A nanobody against a peptidase inhibitor family I36 protein

The target was a peptidase inhibitor family I36 protein from Bifidobacterium leontopitheci.

Target sequence: MNVKRIKTLTTTLLAVVCISSFTVPSAMATAPPGVSPASVTIAPTRGCTDDNAGCWYGHTAQGDMQFSAGDIYSGTWAARGWYTSGNRWGRVGYVFNGRSYERGPVGAYDVIKPPEGTVTGKMVERR

Starting nanobody, numbered sequentially along the chain: QVQLVESGGGSVQAGGSLRLSCAASGVTSSIISIGWFRQAPGKQREFVAAIFSRSGKTYYADSVKGRFTITRDNAKNTMYLQMDSLKPEDTAVYYCNAFTRDSSGDKYDYWGQGTQVTVSS

Structure prediction before any mutation:
């Protein structure tokens, strides 16, 4: 049995995470349709139903988060597990035990597996 | 417990064809996707083709669209990659892959041992 390991990136995400440490609450829980104060901030949706979207898996299917746009998402998303990239190059940023990490990139239809297990998601980049 | 076994690799001349097979056994969790990746020496692994179980849809890397066809025989628990119009740049080790989710929501990523495909000009 072979298990493909996701390449681990160094902690060079620190500066990006600091600038992208958006205090904006999760749009999935409370956000009305797509209007924001300064600029359009894209947000994930709940549930992964599109094979071509990025999916950051939660503990249950209700906790899965779908990232459809080809862009950079910033947020705070609890209880994130594995990320699948869909039809785009993908990279993720997260916090675990107070430290910031960046994993990937991976190409299309591939998986990023945070070695820490369950993490707090902060960034998804899709190209 | 889960095993993926590739076969059908080999050497062909450019313009030729090969058919890869991936036999799956021991799968007790739900398949999200099953497909093929490849890796040439000194290069990163790259996606080739996949079937997603929920939609039944197939997806291909741009470099192989129109030349490769992925199919699945559920009765045999076997997936196939028909590779036509082969080019030297298709030379790589081809890996079968399955991504699954069990009833508890846990995810698993299974890989075969790989089968060599060599395309000479």
């Amino acid at each position: 049995m072979n298990v493909k390991r996701i390449k681990t990136l160094t902690t060079t995400l620190l500066a990006v995470v600091c600038i992208s440490s958006f205090t904006v609450p999760s749009a999935m829980a409370t956000a009305p349709p797509g209007v924001s104060p300064a600029s359009v901030t894209i947000a994930p949706t709940r549930g992964c139903t599109d094979d071509n979207a990025g999916c950051w898996y939660g503990h249950t299917a209700q906790g899965d988060m779908q990232f459809s746009a080809g862009d950079i998402y910033s947020g705070t998303w609890a209880a994130r597990g594995w990320y699948t990239s869909g039809n785009r190059w993908g990279r993720v940023g997260y916090v675990f035990n107070g430290r910031s990490y960046e994993r990937g990139p991976v190409g299309a239809y591939d998986v990023i597996k945070p070695p820490e297990g369950t993490v707090t998601g902060k960034m998804v980049e899709r190209r | 417990q889960v095993q993926l076994v590739e076969s059908g690799g080999g050497s062909v001349q450019a313009g030729g064809s090969l058919r890869l097979s991936c036999a799956a056994s021991g799968v007790t969790s739900s398949i999200i996707s099953i497909g093929w990746f490849r890796q040439a020496p000194g290069k990163q692994r790259e996606f080739v083709a996949a079937i997603f179980s929920r939609s039944g849809k197939t997806y291909y890397a741009d470099s192989v669209k129109g030349r490769f066809t992925i199919t699945r025989d559920n009765a045999k628990n076997t997936m196939y990659l028909q590779m036509d119009s082969l080019k030297p740049e298709d030379t790589a080790v081809y890996y079968c892959n399955a991504f699954t989710r069990d009833s508890s929501g846990d995810k698993y990523d299974y890989w075969g041992q790989g089968t060599q495909v060599t395309v000479s000009s």

Every structure and binding outcome here came from computation, and none was measured.

The first step was I32V/S33Q, in CDR1 of the binder. Ile32 had packed against the target's Tyr57, while Ser33 had no lasting contact. The variant was predicted to bind better and was kept as the working design. Val32 only grazed Tyr57, but Gln33 formed a hydrogen bond to the backbone of the target's Tyr109. The longer polar side chain probably reached a partner that serine could not, although the two mutations were not separated.

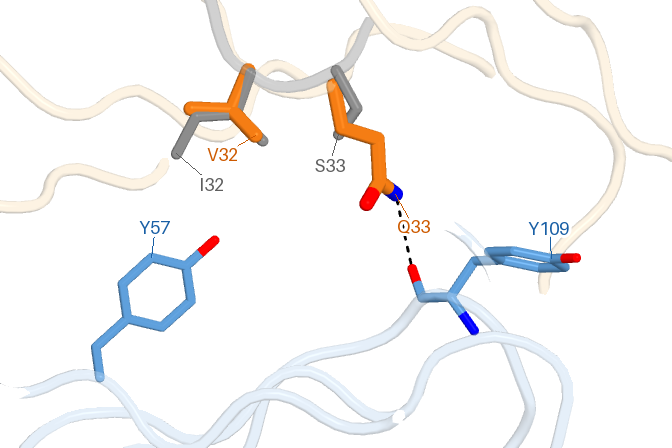
I32V/S33Q beside the target's Tyr57 and Tyr109, with old side chains in gray, new ones in orange and target residues in blue. Here and below, any dashes link polar atoms that lie close in one sampled model; a bond that most other predictions lack is treated as absent in the text.

R101Y changed a CDR3 arginine that lay against the target's Tyr57, hydrogen-bonded to the backbone of Gly58, His59 and Thr60, and formed a salt bridge with Asp64. The variant was a far worse predicted binder than the working design. The pose shifted, and Tyr101 rested on the target's Thr60 and Ala61, with a hydrogen bond to Asp64. A neutral phenol presumably could not replace a guanidinium group, which offers both positive charge and hydrogen-bond donors.

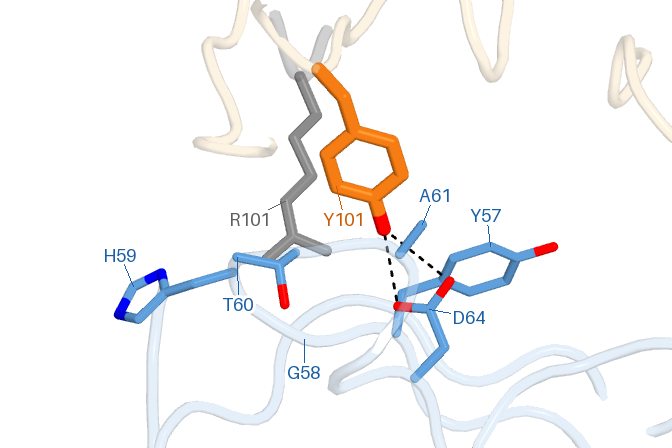
R101Y near the target's Tyr57, Gly58 to Ala61 and Asp64, with the old binder overlaid on the new pose.

Y59N replaced the binder's Tyr59, a CDR2 residue that hydrogen-bonded to the target's Asp51 and packed against Asp51, Asn52 and Tyr109. For predicted binding, the mutation was severely detrimental. Asn59 touched only Tyr109, and a new hydrogen bond from the binder's Arg54 to the target's Cys48 backbone did not compensate. Asparagine was probably too short to reach Asp51.

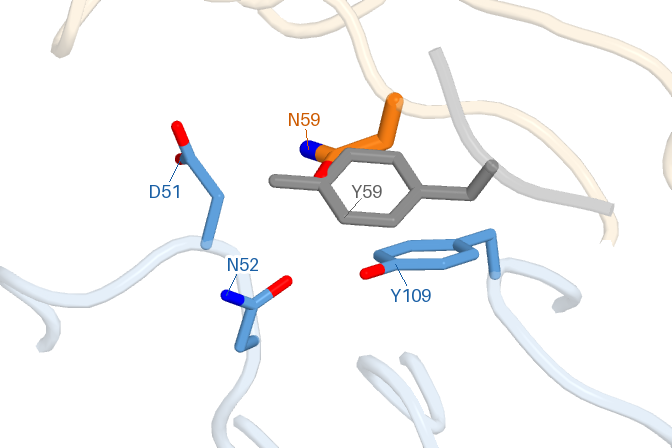
Y59N with the target's Asp51, Asn52 and Tyr109.

F52L/R101K combined a change at Phe52, which sat against the target's Asp51 and Tyr109 from CDR2, with another at Arg101, the partner of Asp64 and the nearby backbone. Were these mutations made, binding would be expected to suffer badly. No reliable pose emerged. Leucine lacks a flat aromatic face, and lysine keeps the charge without arginine's hydrogen-bonding geometry, so either could have been responsible.

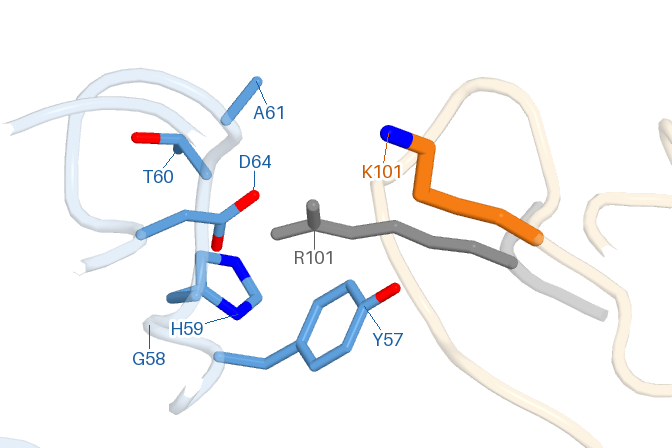
R101K overlaid on the earlier pose, near the target's Tyr57, Gly58 to Ala61 and Asp64.

K107L altered a CDR3 lysine that packed against the target's Tyr57 and Trp82. By the model's reckoning the variant was a stronger binder, and it became the working design. Leu107 touched the same rings, while the binder's Arg101 lost its hydrogen bond to the Thr60 backbone. The contacts did not explain the gain, though an uncharged side chain may be cheaper to bury here.

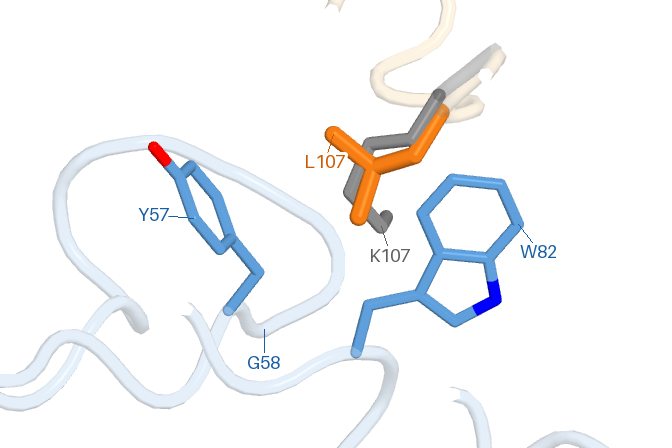
K107L with the target's Tyr57, Gly58 and Trp82.

Next came F99M/R101I, both in CDR3. Phe99 had lain against the target's Tyr57, Trp82, Thr84 and Val111, and Arg101 had engaged Tyr57, the Gly58 backbone and Asp64. The computed result was a large loss of binding, and the binder could not be placed with confidence. Flexible methionine may have fitted the aromatic patch poorly, and isoleucine could not pair with Asp64, but their shares were unresolved.

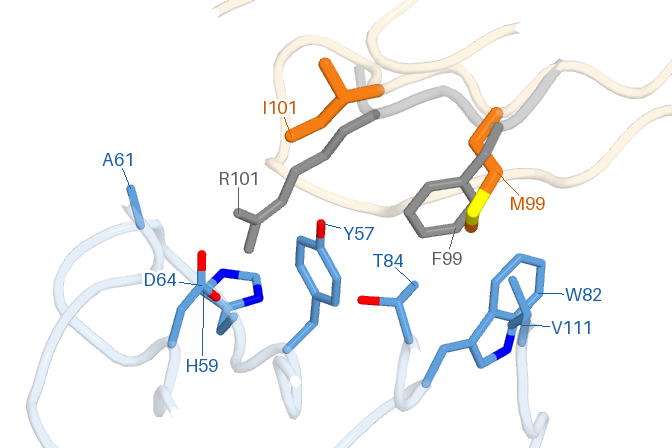
F99M/R101I overlaid on the earlier pose, with the target's Tyr57, Asp64, Trp82, Thr84 and Val111.

L107N/D109N also lay in CDR3. Leu107 had touched the target's Tyr57 and Trp82, while the binder's Asp109 packed on Trp82 and formed a salt bridge with the target's Lys113. This variant was predicted to bind better and was carried forward. Asn107 stayed against both rings and added a hydrogen bond from its backbone to Trp82; Asn109 remained on Trp82 without the salt bridge. The loop may have settled more favorably against the tryptophan, but neither mutation could be credited alone.

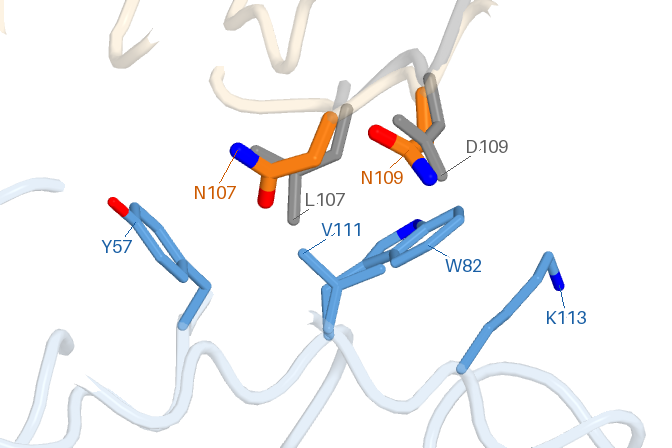
L107N/D109N with the target's Tyr57, Trp82, Val111 and Lys113.

R54S shortened a CDR2 arginine that rested on the target's Thr49, hydrogen-bonded to its backbone and formed a salt bridge with Asp51. The variant was about as good a predicted binder as the working design, which retained arginine. Ser54 made no persistent contact. The arginine's interactions apparently contributed little, perhaps because the binder's Ser55 and Tyr59 already offered hydrogen bonds to Asp51.

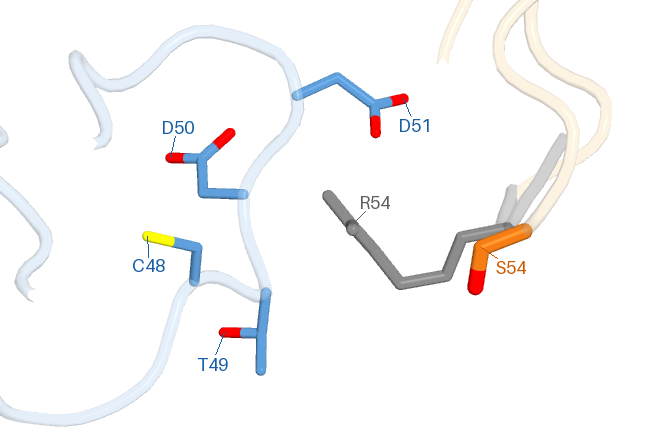
R54S with the target's Cys48, Thr49, Asp50 and Asp51.

N107Y put an aromatic ring in place of the asparagine that touched the target's Tyr57 and Trp82 and bonded to Trp82 through its backbone. The mutation proved highly detrimental to modelled binding. Tyr107 still packed on both residues, and the binder's Asn109 gained contact with the target's Val111, but the backbone hydrogen bond disappeared. The bulky ring may have pushed the loop out of its preferred position.

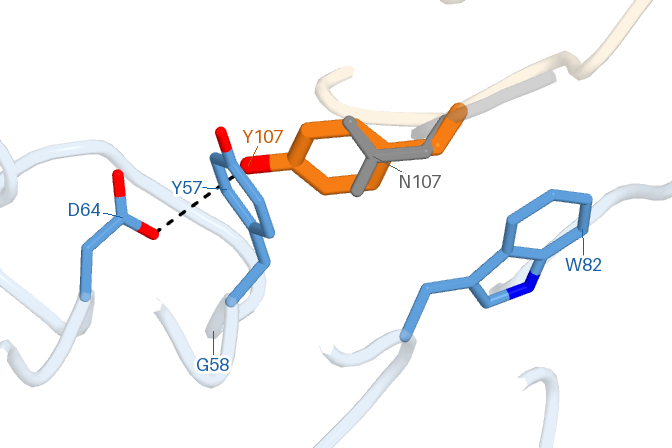
N107Y with the target's Tyr57, Gly58, Asp64 and Trp82.

Q33I replaced the CDR1 glutamine that hydrogen-bonded to the backbone of the target's Tyr109. With this mutation, binding was expected to be seriously compromised. The binder moved, Ile33 merely brushed the target's Tyr57, and the binder's Tyr59 lost contact with Asn52. An isoleucine side chain cannot form hydrogen bonds, so the result suggested that glutamine had helped to fix the pose.

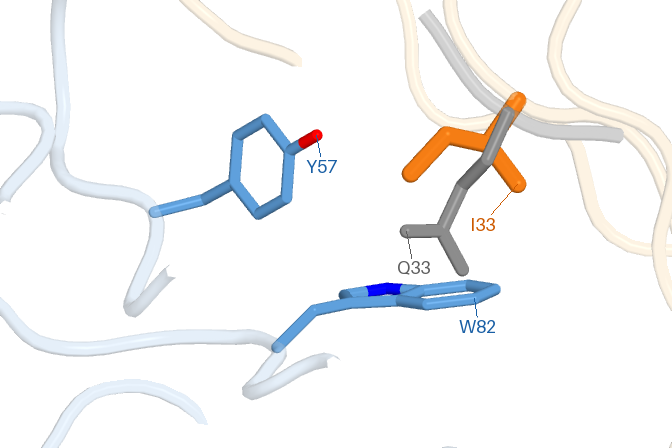
Q33I near the target's Tyr57 and Trp82, with the old binder overlaid on the new pose.

Y59H returned to the binder's Tyr59, which bonded to the target's Asp51 and lay against Asp51, Asn52 and Tyr109. The model rated the variant about equal to the working design, and tyrosine stayed. His59 both packed against and hydrogen-bonded to the target's Asp51 and Tyr109, although the Asn52 contact went and the binder's Arg54 let go of Thr49. A polar ring able to reach Asp51 seemed sufficient.

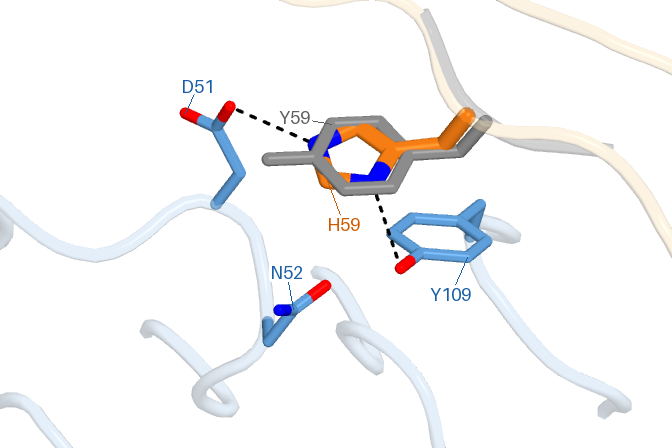
Y59H with the target's Asp51, Asn52 and Tyr109.

F99D/R101Q changed Phe99, on the target's patch around Tyr57 and Trp82, together with Arg101, the partner of Gly58 and Asp64. Predicted binding fell far below that of the working design, and no dependable pose was found. Aspartate would bring a charge onto a largely nonpolar surface, while glutamine would remove the salt bridge. Either or both might have caused the loss.

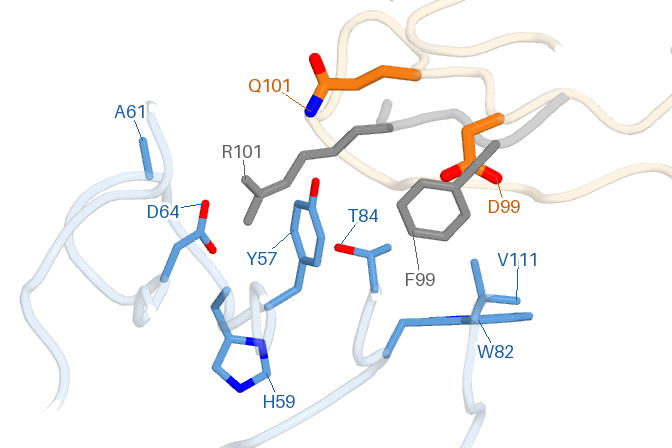
F99D/R101Q overlaid on the earlier pose, with the target's Tyr57, Asp64, Trp82, Thr84 and Val111.

K57H/N107V paired a change at the binder's Lys57, which skimmed the target's Asp51 from CDR2, with one at Asn107, seated against the target's Tyr57 and Trp82. The variant was predicted to bind much worse and was dropped. Its placement was too uncertain for contacts to be read. Valine, branched close to the backbone, may have distorted CDR3, but an effect of the histidine could not be excluded.

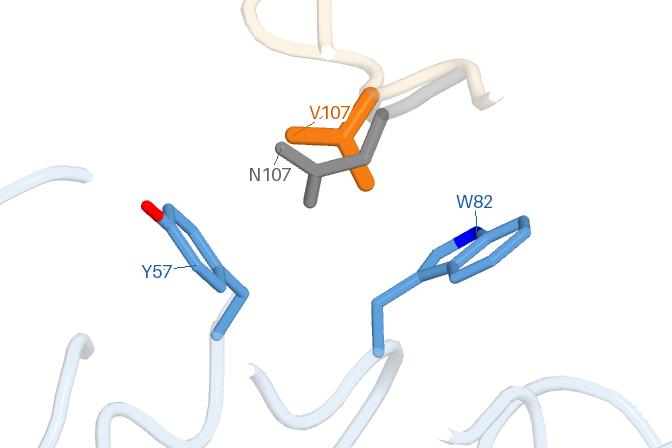
N107V overlaid on the earlier pose, beside the target's Tyr57 and Trp82.

Y59G/R101V altered the binder's Tyr59, at the target's Asp51, Asn52 and Tyr109, and its Arg101, at Tyr57, Gly58 and Asp64. This was a far poorer predicted binder, with no credible pose. Neither new residue could supply a side-chain hydrogen bond, so anchors in both CDR2 and CDR3 had probably been lost.

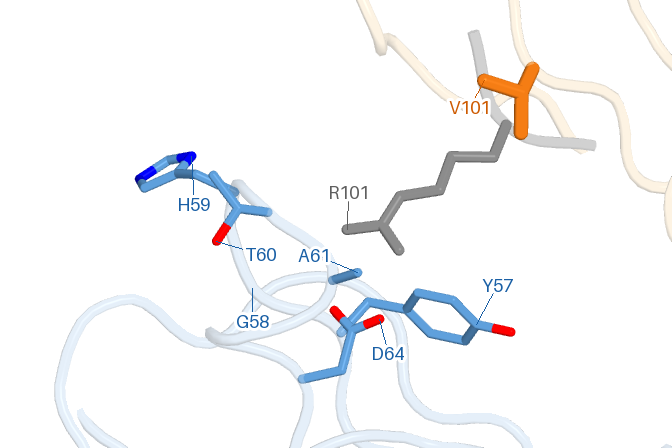
R101V overlaid on the earlier pose, near the target's Tyr57, Gly58 to Ala61 and Asp64.

Y59I placed an aliphatic side chain where the binder's tyrosine had bonded to the target's Asp51 and touched Asn52 and Tyr109. The effect on computed binding was strongly detrimental. The pose shifted, Ile59 retained only Tyr109, and the binder's Arg54 lost its hydrogen bond to the Thr49 backbone. As with asparagine, packing on Tyr109 without engaging Asp51 appeared inadequate.

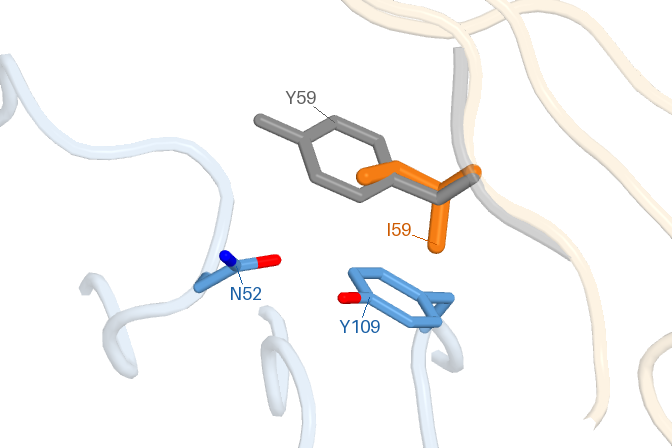
Y59I near the target's Asn52 and Tyr109, with the old binder overlaid on the new pose.

S104G/N107G removed side chains from CDR3, where Ser104 lightly touched the target's His59 and Asn107 lay against Tyr57 and Trp82. Binding was expected to be greatly impaired. Gly104 still grazed His59, and Gly107 kept the backbone hydrogen bond to Trp82 but no longer packed on either ring. That bond was apparently not enough; lost packing, a more flexible loop, or both may have been to blame.

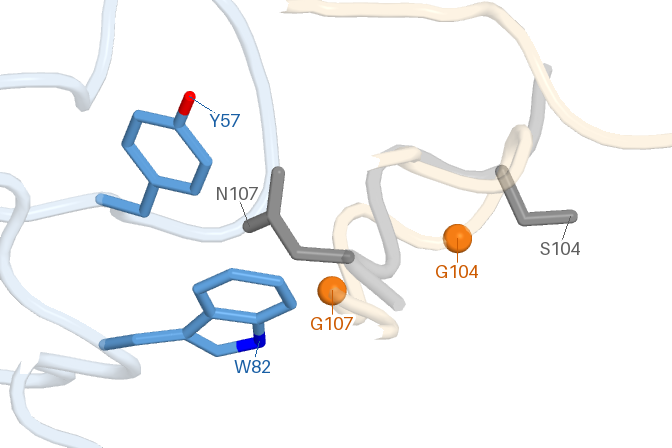
S104G/N107G with the target's Tyr57 and Trp82.

The best design overall carried I32V/S33Q/K107N/D109N. It was predicted to bind far better than the starting nanobody, with a confidently modelled interface.

Final sequence: QVQLVESGGGSVQAGGSLRLSCAASGVTSSIVQIGWFRQAPGKQREFVAAIFSRSGKTYYADSVKGRFTITRDNAKNTMYLQMDSLKPEDTAVYYCNAFTRDSSGDNYNYWGQGTQVTVSS

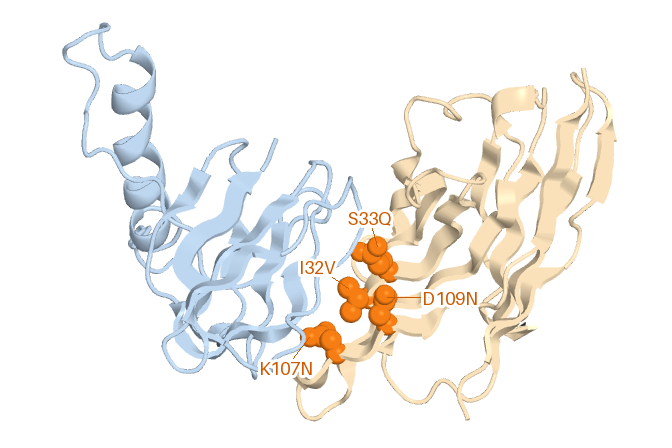
The final complex, with the target in pale blue, the binder in pale orange and side chains that differ from the start as orange spheres.

Around the target's Asp51 and Tyr109, the predictions favored a hydrogen-bonding ring at binder position 59, either tyrosine or histidine, and glutamine at 33 to reach the Tyr109 backbone. Asparagine or isoleucine at 59, and isoleucine at 33, fared badly, whereas Arg54 was dispensable. The binder's Phe52 was changed only alongside Arg101, and the framework contacts, Phe47 on the target's Tyr109 and Phe37 and Arg45 on Asp110, went untested.

Around the target's Tyr57, Trp82 and Asp64, the predictions favored keeping Arg101 for its salt bridge and its bond to the Gly58 backbone. Every variant lacking it did much worse, though only tyrosine was tried alone. Phe99 seemed suited to the aromatic patch but was never varied by itself. Binder position 107 did best with a medium-sized, uncharged side chain: leucine, or better still asparagine together with Asn109, even without the salt bridge to Lys113. The predictions argued against tyrosine at 107 and, less certainly because other mutations accompanied them, against valine and glycine.